User: The target is a DUF1937 domain-containing protein from Desulfovibrionaceae, possibly just one domain of it: MVRRIYLASPYTSPDEIQCICRYGQVCLMTAQLLREGHLVFSPIAHSHPLAGYGLPVEFEFWQRHCLSFLETWATDLWVLTLWGWEDSRGVNAEIEFARQRGLPVSLINLLGQTEPYHV

The starting binder is a nanobody: QVQLVESGGGLVQAGGSLRLSCAASGRTDNILLMGWFRQAPGKEREFVAVVIWDRDIKDYAHSVKGRFTISRDNAKNTVYLQMNSLKPEDTAVYYCAVHNDDDSGKGSSYWGQGTQVTVSS

A model of the two together, with the target as the first chain:
Amino acid sequence: MVRRIYLASPYTSPDEIQCICRYGQVCLMTAQLLREGHLVFSPIAHSHPLAGYGLPVEFEFWQRHCLSFLETWATDLWVLTLWGWEDSRGVNAEIEFARQRGLPVSLINLLGQTEPYHV
Amino acid sequence: QVQLVESGGGLVQAGGSLRLSCAASGRTDNILLMGWFRQAPGKEREFVAVVIWDRDIKDYAHSVKGRFTISRDNAKNTVYLQMNSLKPEDTAVYYCAVHNDDDSGKGSSYWGQGTQVTVSS
């Protein structure tokens, strides 16, 4: 069965370099998962390149857009466990949304190892 | 610890080119990315270009895309910024930055001292 993975990851940091690093890391994981035959949507890989086109920067704008994929498309929520993911506003909102809808949630590390997340 | 040394800045006429270099020394076996930021007088520091070190994946600020090229020399732990078609708006102090993988997993960021680029009209 082909999974449709919503790949959540932290992004926002007062350290601009960390934001760019987080973007690069989720792009690498997205590419690996796609190469393995999964279908993957990463909200960060999607939104980061668009930031320079005059779009809103507010959390609520991106949350509404990205959650539509989680609501209607995804079979699984996977969380890339980059440092600080537990405190991410966006990741926590996505986990809560998945919990309310009974969507399976897993953690995935940088080595691609997955484990179920008990919400 | 990482030390960063920038070079290559200077004065150039609009439409001209400059090439910046930044060499990393100290602990360099754990570099995740290196890149360039800039700060014009009276403005906040802004992102210019970055390379994700192990995959040679590059990203650019929209304002420099197509004019600037970032590249790396992995053997020398050095990143370069080729700046073509320079505009007066590119006038700034250019800072090299590195983000390393550290023992905490958070990573650590280090900044160079900066090199002045001035583009005359």
């Amino acid at each position: 069965m082909v999974r449709r993975i919503y790949l959540a990851s932290p992004y926002t940091s007062p350290d601009e370099i960390q934001c760019i690093c987080r973007y690069g890391q989720v792009c690498l994981m997205t590419a690996q998962l796609l190469r393995e035959g999964h279908l993957v949507f990463s909200p960060i890989a999607h939104s980061h390149p668009l930031a320079g086109y005059g779009l809103p920067v507010e959390f609520e704008f991106w949350q509404r857009h990205c959650l539509s994929f989680l609501e209607t498309w995804a079979t699984d929520l996977w969380v890339l466990t980059l440092w600080g993911w537990e405190d991410s506003r966006g990741v926590n909102a996505e986990i809560e949304f998945a919990r309310q809808r009974g969507l399976p949630v897993s953690l995935i590390n940088l080595l691609g190892q997955t484990e179920p997340y008990h919400v | 610890q990482v030390q960063l040394v920038e070079s290559g800045g200077g004065l150039v006429q609009a439409g001209g080119s400059l090439r910046l270099s930044c060499a990393a020394s100290g602990r360099t076996d754990n570099i995740l990315l290196m890149g360039w930021f800039r700060q014009a007088p009276g403005k906040e520091r802004e992102f210019v270009a970055v390379v994700i070190w192990d995959r040679d994946i590059k990203d650019y600020a929209h304002s420099v895309k197509g004019r600037f090229t970032i590249s790396r020399d992995n053997a020398k732990n050095t990143v370069y910024l080729q700046m073509n078609s320079l505009k007066p708006e590119d006038t700034a102090v250019y800072y090299c930055a590195v983000h390393n993988d550290d023992d905490s997993g958070k990573g650590s960021s280090y900044w160079g001292q900066g090199t002045q680029v001035t583009v005359s009209s």

Where do they meet?

Reply: Mostly along a target helix. Its Ile17 lies against binder Leu33, Phe37, Ala97, His99, Ser109 and Trp111, and its Ile20 and Cys21 extend this nonpolar patch. Farther along, target Gly24 and Leu28 face the binder's CDR2 loop, while CDR3 reaches target Asp15 and Trp83. Numbering runs sequentially along each chain, without an antibody scheme. Every structure and binding effect here is computed rather than measured.

User: Each trial modifies the best binder so far, the incumbent. What does L33F do? In CDR1, Leu33 rests against target Ile17, Ile20 and Cys21.

Reply: Predicted affinity decreases, and the variant has no reliable placement on the target. Phenylalanine is still hydrophobic, but its rigid ring may fit this space less well than leucine.

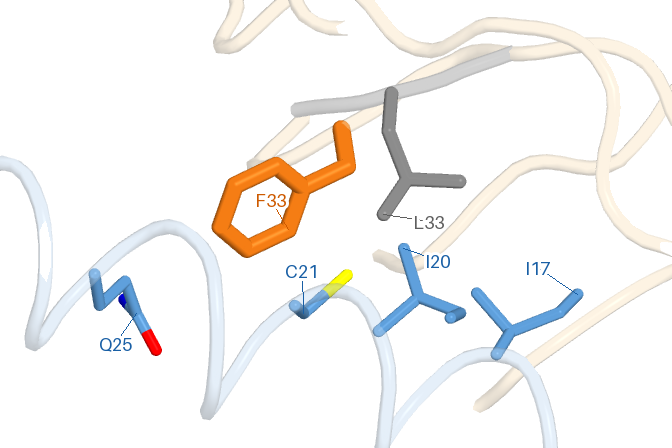
L33F beside target Ile17, Ile20, Cys21 and Gln25, with the old side chain gray, the new one orange and target residues blue. Each close-up shows one of several predicted models, with close polar atoms joined by dashes; a bond that most other predictions lack is treated as absent in the text.

User: And G105I in CDR3, where the glycine just grazes target Trp83?

Reply: Predicted affinity decreases sharply. The binding geometry is uncertain, but the loop may need glycine's flexibility or lack room for a branched side chain.

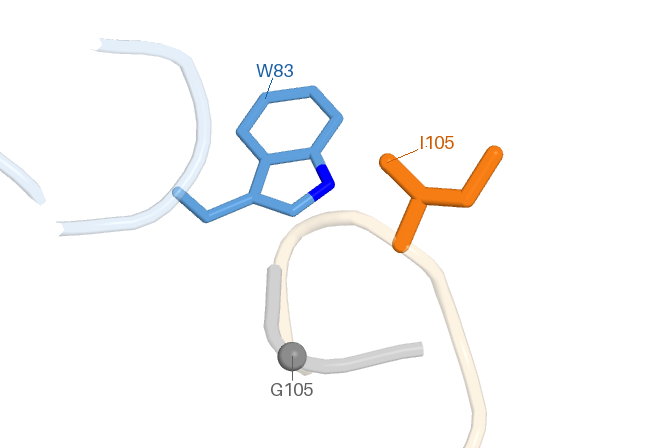
G105I laid onto the incumbent's pose, near target Trp83.

User: Binder Lys106 leans on target Trp83, and its backbone hydrogen-bonds to target Gln18. What about K106F?

Reply: There is a large decrease in predicted affinity, with no dependable pose. An aromatic ring can stack on tryptophan in principle, but here it may disturb the loop's shape.

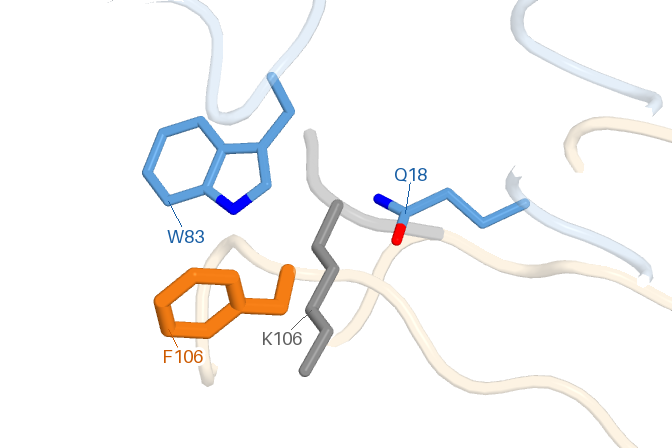
K106F with target Gln18 and Trp83.

User: In CDR2, Arg55 touches target Leu28. How does R55F fare?

Reply: Predicted affinity is essentially unchanged, so the substitution is not kept. Phenylalanine touches the same leucine, suggesting that arginine's charge contributes little and a ring adds nothing.

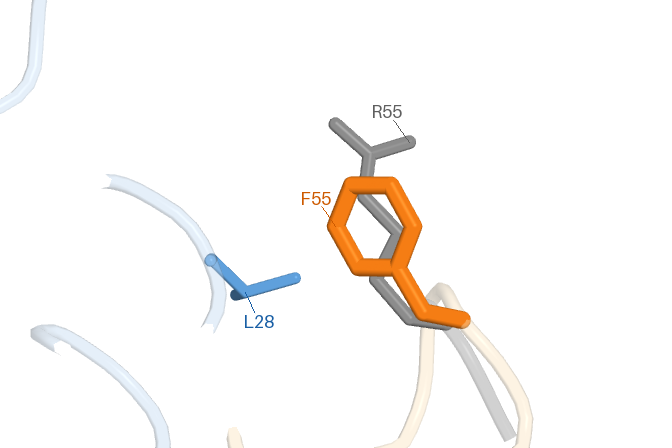
R55F next to target Leu28.

User: What about V98Q/H99L/K106W? Binder Val98 skims target Ile17, binder His99 contacts target Ile17, Gln18 and Cys21, and binder Lys106 meets target Gln18 and Trp83.

Reply: Predicted affinity decreases greatly, and the complex cannot be modelled with confidence. Another aromatic at binder position 106 echoes K106F, though any of these substitutions could be responsible.

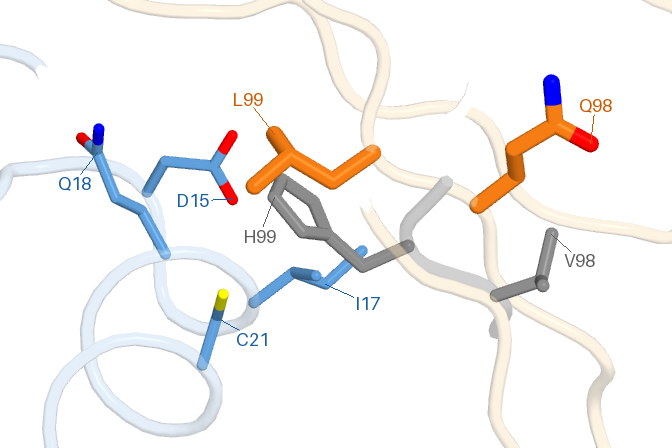
H99L and V98Q with target Asp15, Ile17, Gln18 and Cys21.

User: L33H/D59Y/G105R replaces the leucine on the nonpolar patch, an aspartate hydrogen-bonded to target His48, and the glycine near target Trp83. What happens?

Reply: A steep decrease in predicted affinity follows, without a trustworthy pose. A polar ring on the patch or a less flexible CDR3 might contribute, but the effects cannot be separated.

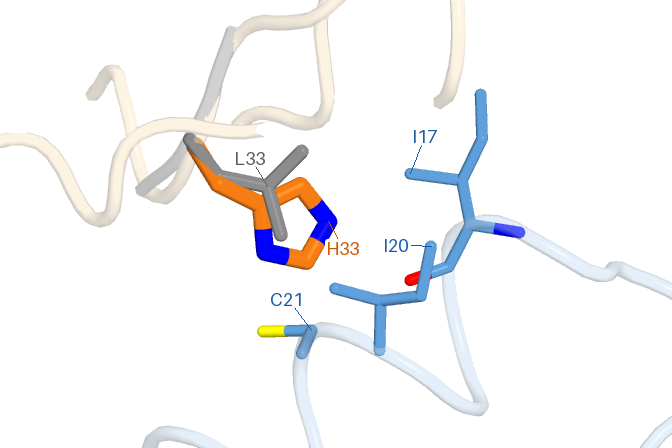
L33H superimposed on the incumbent's pose, with target Ile17, Ile20 and Cys21.

User: And L33W alone, at that same contact with target Ile17, Ile20 and Cys21?

Reply: Predicted affinity decreases sharply, and no new contacts can be assigned. Tryptophan is larger than phenylalanine and fares worse, which suggests a size limit here.

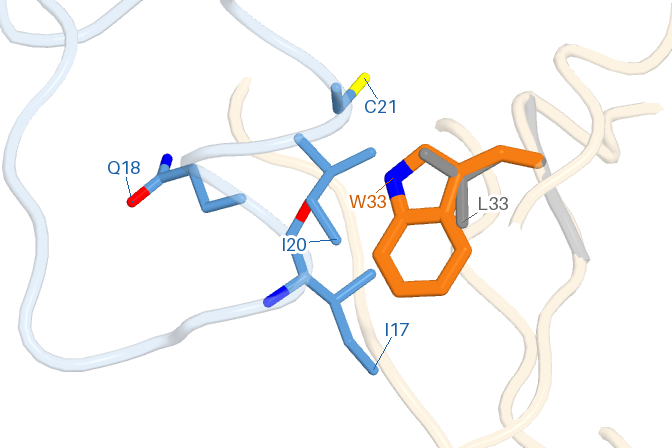
L33W laid onto the incumbent's pose, with target Ile17, Gln18, Ile20 and Cys21.

User: How about D54E/D59Q/S109G? Binder Asp54 has no consistent partner, and binder Asp59 bonds to target His48. Binder Ser109 hydrogen-bonds to target Asp15 and touches target Ile17.

Reply: This combination decreases predicted affinity and leaves the pose unresolved. Glycine lacks serine's hydroxyl, a plausible cost beside target Asp15, although the trial does not isolate it.

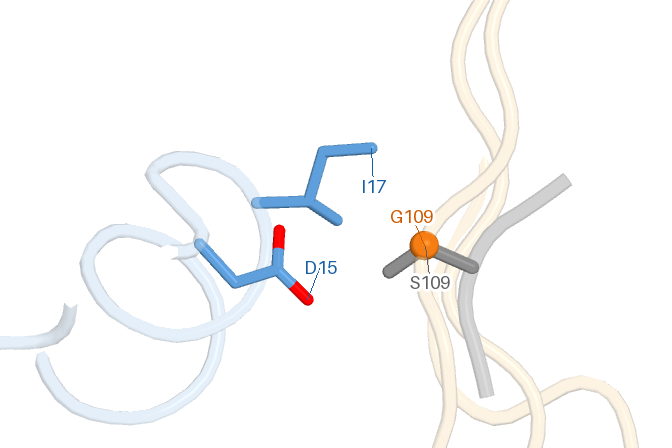
S109G with target Asp15 and Ile17.

User: And D29F/I52L/H99L? Binder Asp29 makes no lasting contact, binder Ile52 covers target Gly24, and binder His99 lies across target Ile17, Gln18 and Cys21.

Reply: Predicted affinity decreases, with no clear binding arrangement. Both combinations containing H99L have lost ground, so histidine may suit this partly polar spot, but that evidence is indirect.

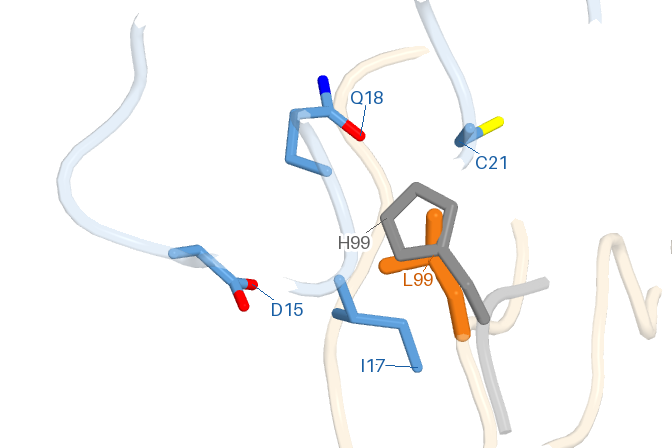
H99L with target Asp15, Ile17, Gln18 and Cys21.

User: What does R55Q do to the arginine's contact with target Leu28?

Reply: Predicted affinity holds about level, and the incumbent stays. Glutamine keeps that contact, and binder His62 gains a hydrogen bond to target Tyr53 with no evident benefit. Charged, aromatic and neutral polar side chains seem interchangeable at binder position 55.

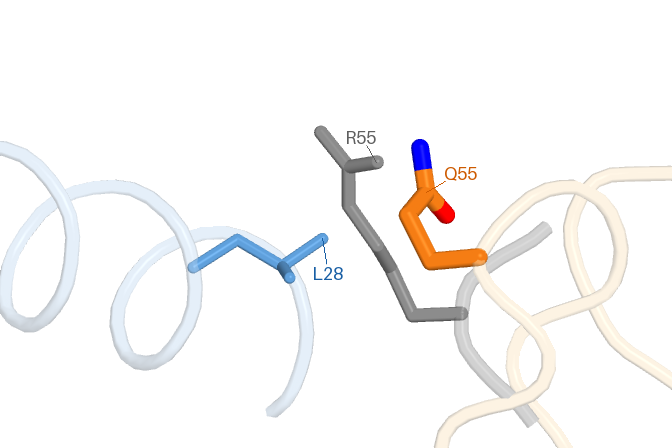
R55Q beside target Leu28.

User: Binder Ala97, at the base of CDR3, touches target Ile17. What about A97Y?

Reply: The decrease in predicted affinity is large, and no convincing pose emerges. Target Ile17 is already closely surrounded, so there is probably no room for tyrosine in place of a methyl group.

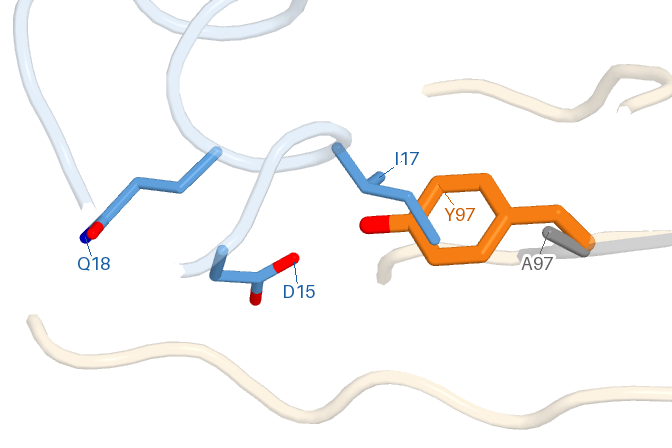
A97Y overlaid on the incumbent's pose, with target Asp15, Ile17 and Gln18.

User: In CDR2, Ile57 sits against target Leu28. How does I57T do?

Reply: Predicted affinity barely moves, so the starting design remains the incumbent. The smaller, more polar threonine makes no stable target contact, implying that isoleucine's contact is worth little.

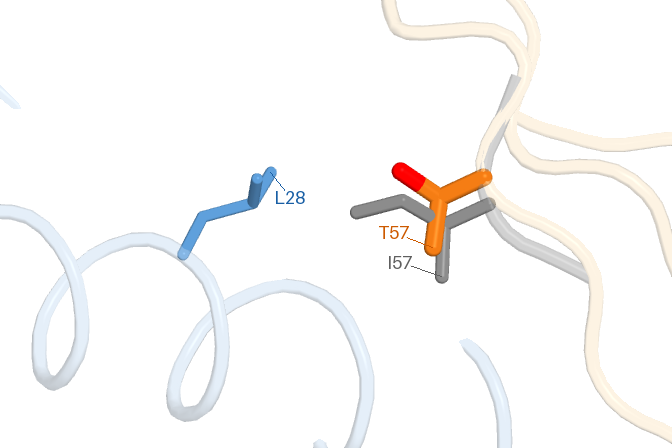
I57T near target Leu28.

User: And R55G, which removes the arginine side chain lying on target Leu28?

Reply: Predicted affinity increases, making this the new incumbent. Glycine hardly reaches target Leu28, but binder Asp54 now rests on it, and binder His62 meets target Gly52. Since phenylalanine and glutamine make no difference, the gain may come from glycine's backbone freedom or small size letting CDR2 settle differently.

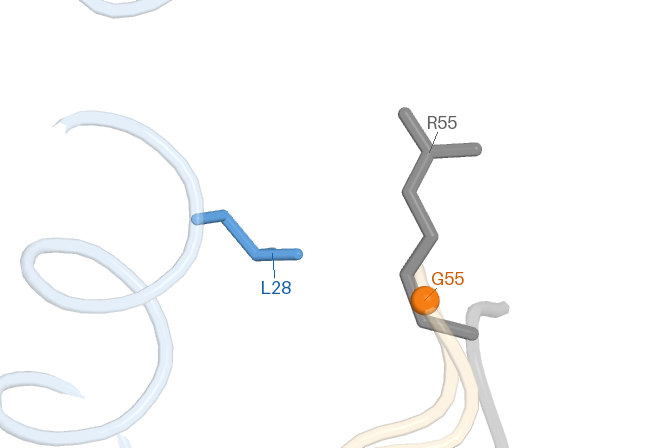
R55G with target Leu28.

User: With R55G carried forward, what does I57W do? The isoleucine still touches target Leu28.

Reply: Predicted affinity increases greatly, and I57W joins the incumbent. Tryptophan spreads across target Ile20, Tyr23, Gly24, Cys27 and Leu28. Having no side chain, target Gly24 probably leaves a hollow on the helix that a broad ring can fill but isoleucine and threonine cannot.

Binder Ile52 also reaches target Leu28. The gain comes despite lost contacts between binder Leu33 and target Ile17 and between binder Asp54 and target Leu28, and despite binder Asp59 losing its hydrogen bond to target His48.

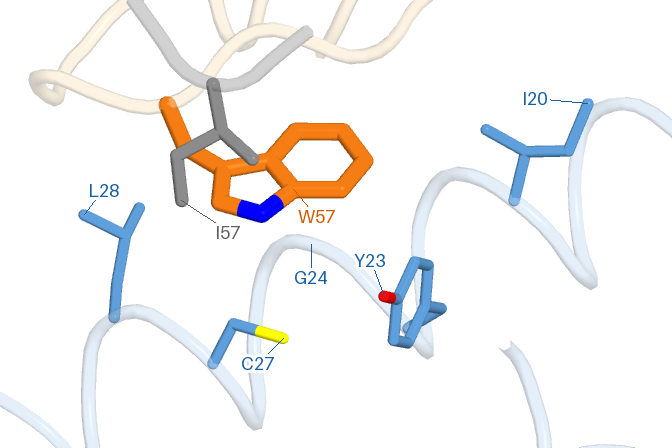
I57W with target Ile20, Tyr23, Gly24, Cys27 and Leu28.

User: What about L32V/I52R/S104Q? Binder Leu32 contacts target Cys21, binder Ile52 contacts target Gly24 and Leu28, and binder Ser104 brushes target Trp83.

Reply: Predicted affinity decreases, so none is kept. The valine scarcely reaches target Cys21, the arginine retains only target Leu28, and the glutamine stays marginal. Binder Leu33 also loses target Ile20. Hydrogen bonds form from binder Asp59 to target His48 and from the binder's Lys106 backbone to target Gln18, but apparently do not offset the poorer nonpolar packing. No single substitution can be blamed.

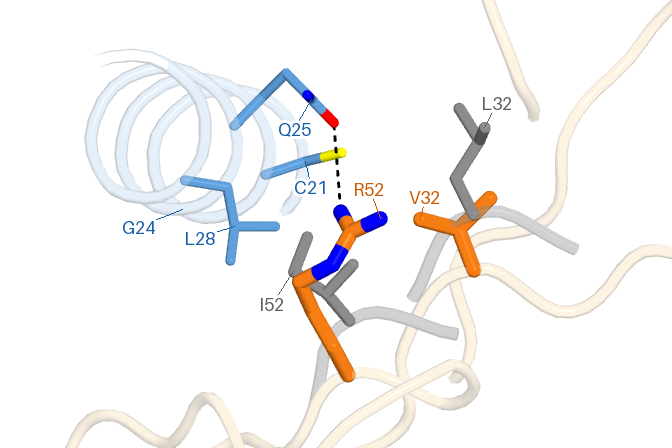
I52R and L32V with target Cys21, Gly24, Gln25 and Leu28.

User: And I52L/K106E/G107P? Binder Ile52 lies on target Gly24 and Leu28, binder Lys106 lies on target Trp83, and binder Gly107 grazes target Gln18.

Reply: Together they increase predicted affinity, and all enter the incumbent. The leucine keeps isoleucine's contacts and adds target Gln25, while both glutamate and proline rest against target Trp83. Binder Trp57 loses target Cys27. Proline may stiffen CDR3 while offering its ring to the target's tryptophan, though the credit cannot be divided. A positive charge at binder position 106 appears dispensable in this setting.

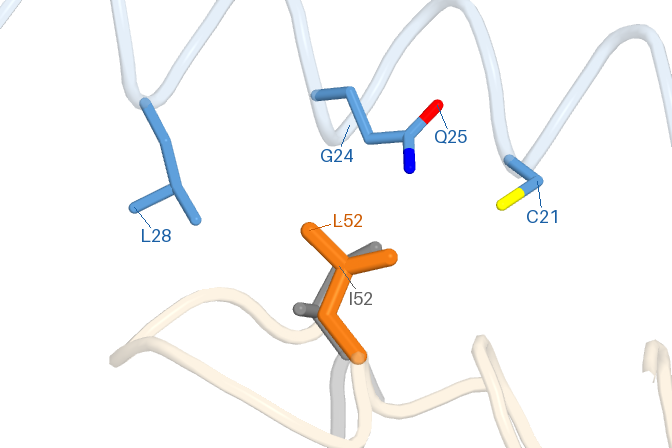
I52L with target Cys21, Gly24, Gln25 and Leu28.

User: How does L32F fare, given that the leucine touches target Cys21?

Reply: Predicted affinity decreases, and the leucine stays. Phenylalanine makes only glancing contact with target Cys21 and Gln25. Valine also loosens the cysteine contact in the earlier combination, so leucine's reach and shape probably matter more than hydrophobicity alone.

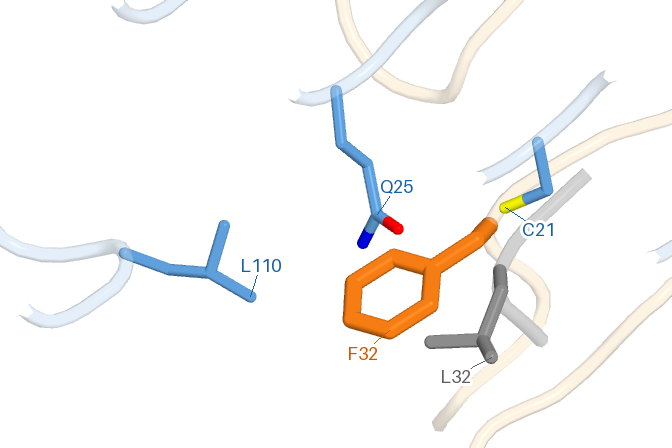
L32F with target Cys21, Gln25 and Leu110.

User: Which design comes out best overall?

Reply: The one carrying I52L/R55G/I57W/K106E/G107P: QVQLVESGGGLVQAGGSLRLSCAASGRTDNILLMGWFRQAPGKEREFVAVVLWDGDWKDYAHSVKGRFTISRDNAKNTVYLQMNSLKPEDTAVYYCAVHNDDDSGEPSSYWGQGTQVTVSS

Its predicted affinity is far above that of the starting design, and its interface is modelled with confidence.

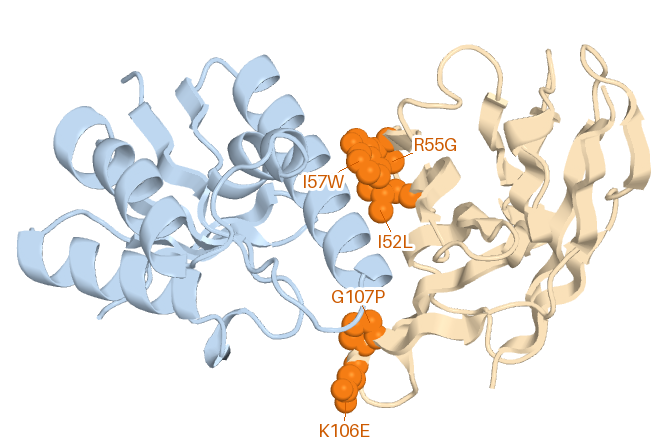
The whole final complex, with the target pale blue, the binder pale orange and side chains that differ from the start as orange spheres.

User: What does this target want from a binder?

Reply: The predictions favor close, mostly nonpolar packing along the target helix from Ile17 to Leu28. The clearest gain is a broad aromatic, binder Trp57, over target Gly24, accompanied by an aliphatic residue at binder position 52 and glycine at 55.

Binder Leu32 and Leu33 cover target Cys21, binder Phe47 and Val50 meet target Ile20, and binder Phe37 and Trp111 meet target Ile17, although the latter two pairs are never varied. Toward the polar edge, the favored design keeps binder His99 against target Gln18 and binder Ser109 hydrogen-bonded to target Asp15. Binder Glu106 and Pro107 cover target Trp83, with support only as a set with Leu52.

The predictions argue against aromatic rings at binder positions 32, 33, 97 and 106, against bulk in place of binder Gly105, and, more tentatively, against trading helix packing for hydrogen bonds. They favor extra size where the target seems to leave a hollow, and the existing side chain where the fit already looks snug.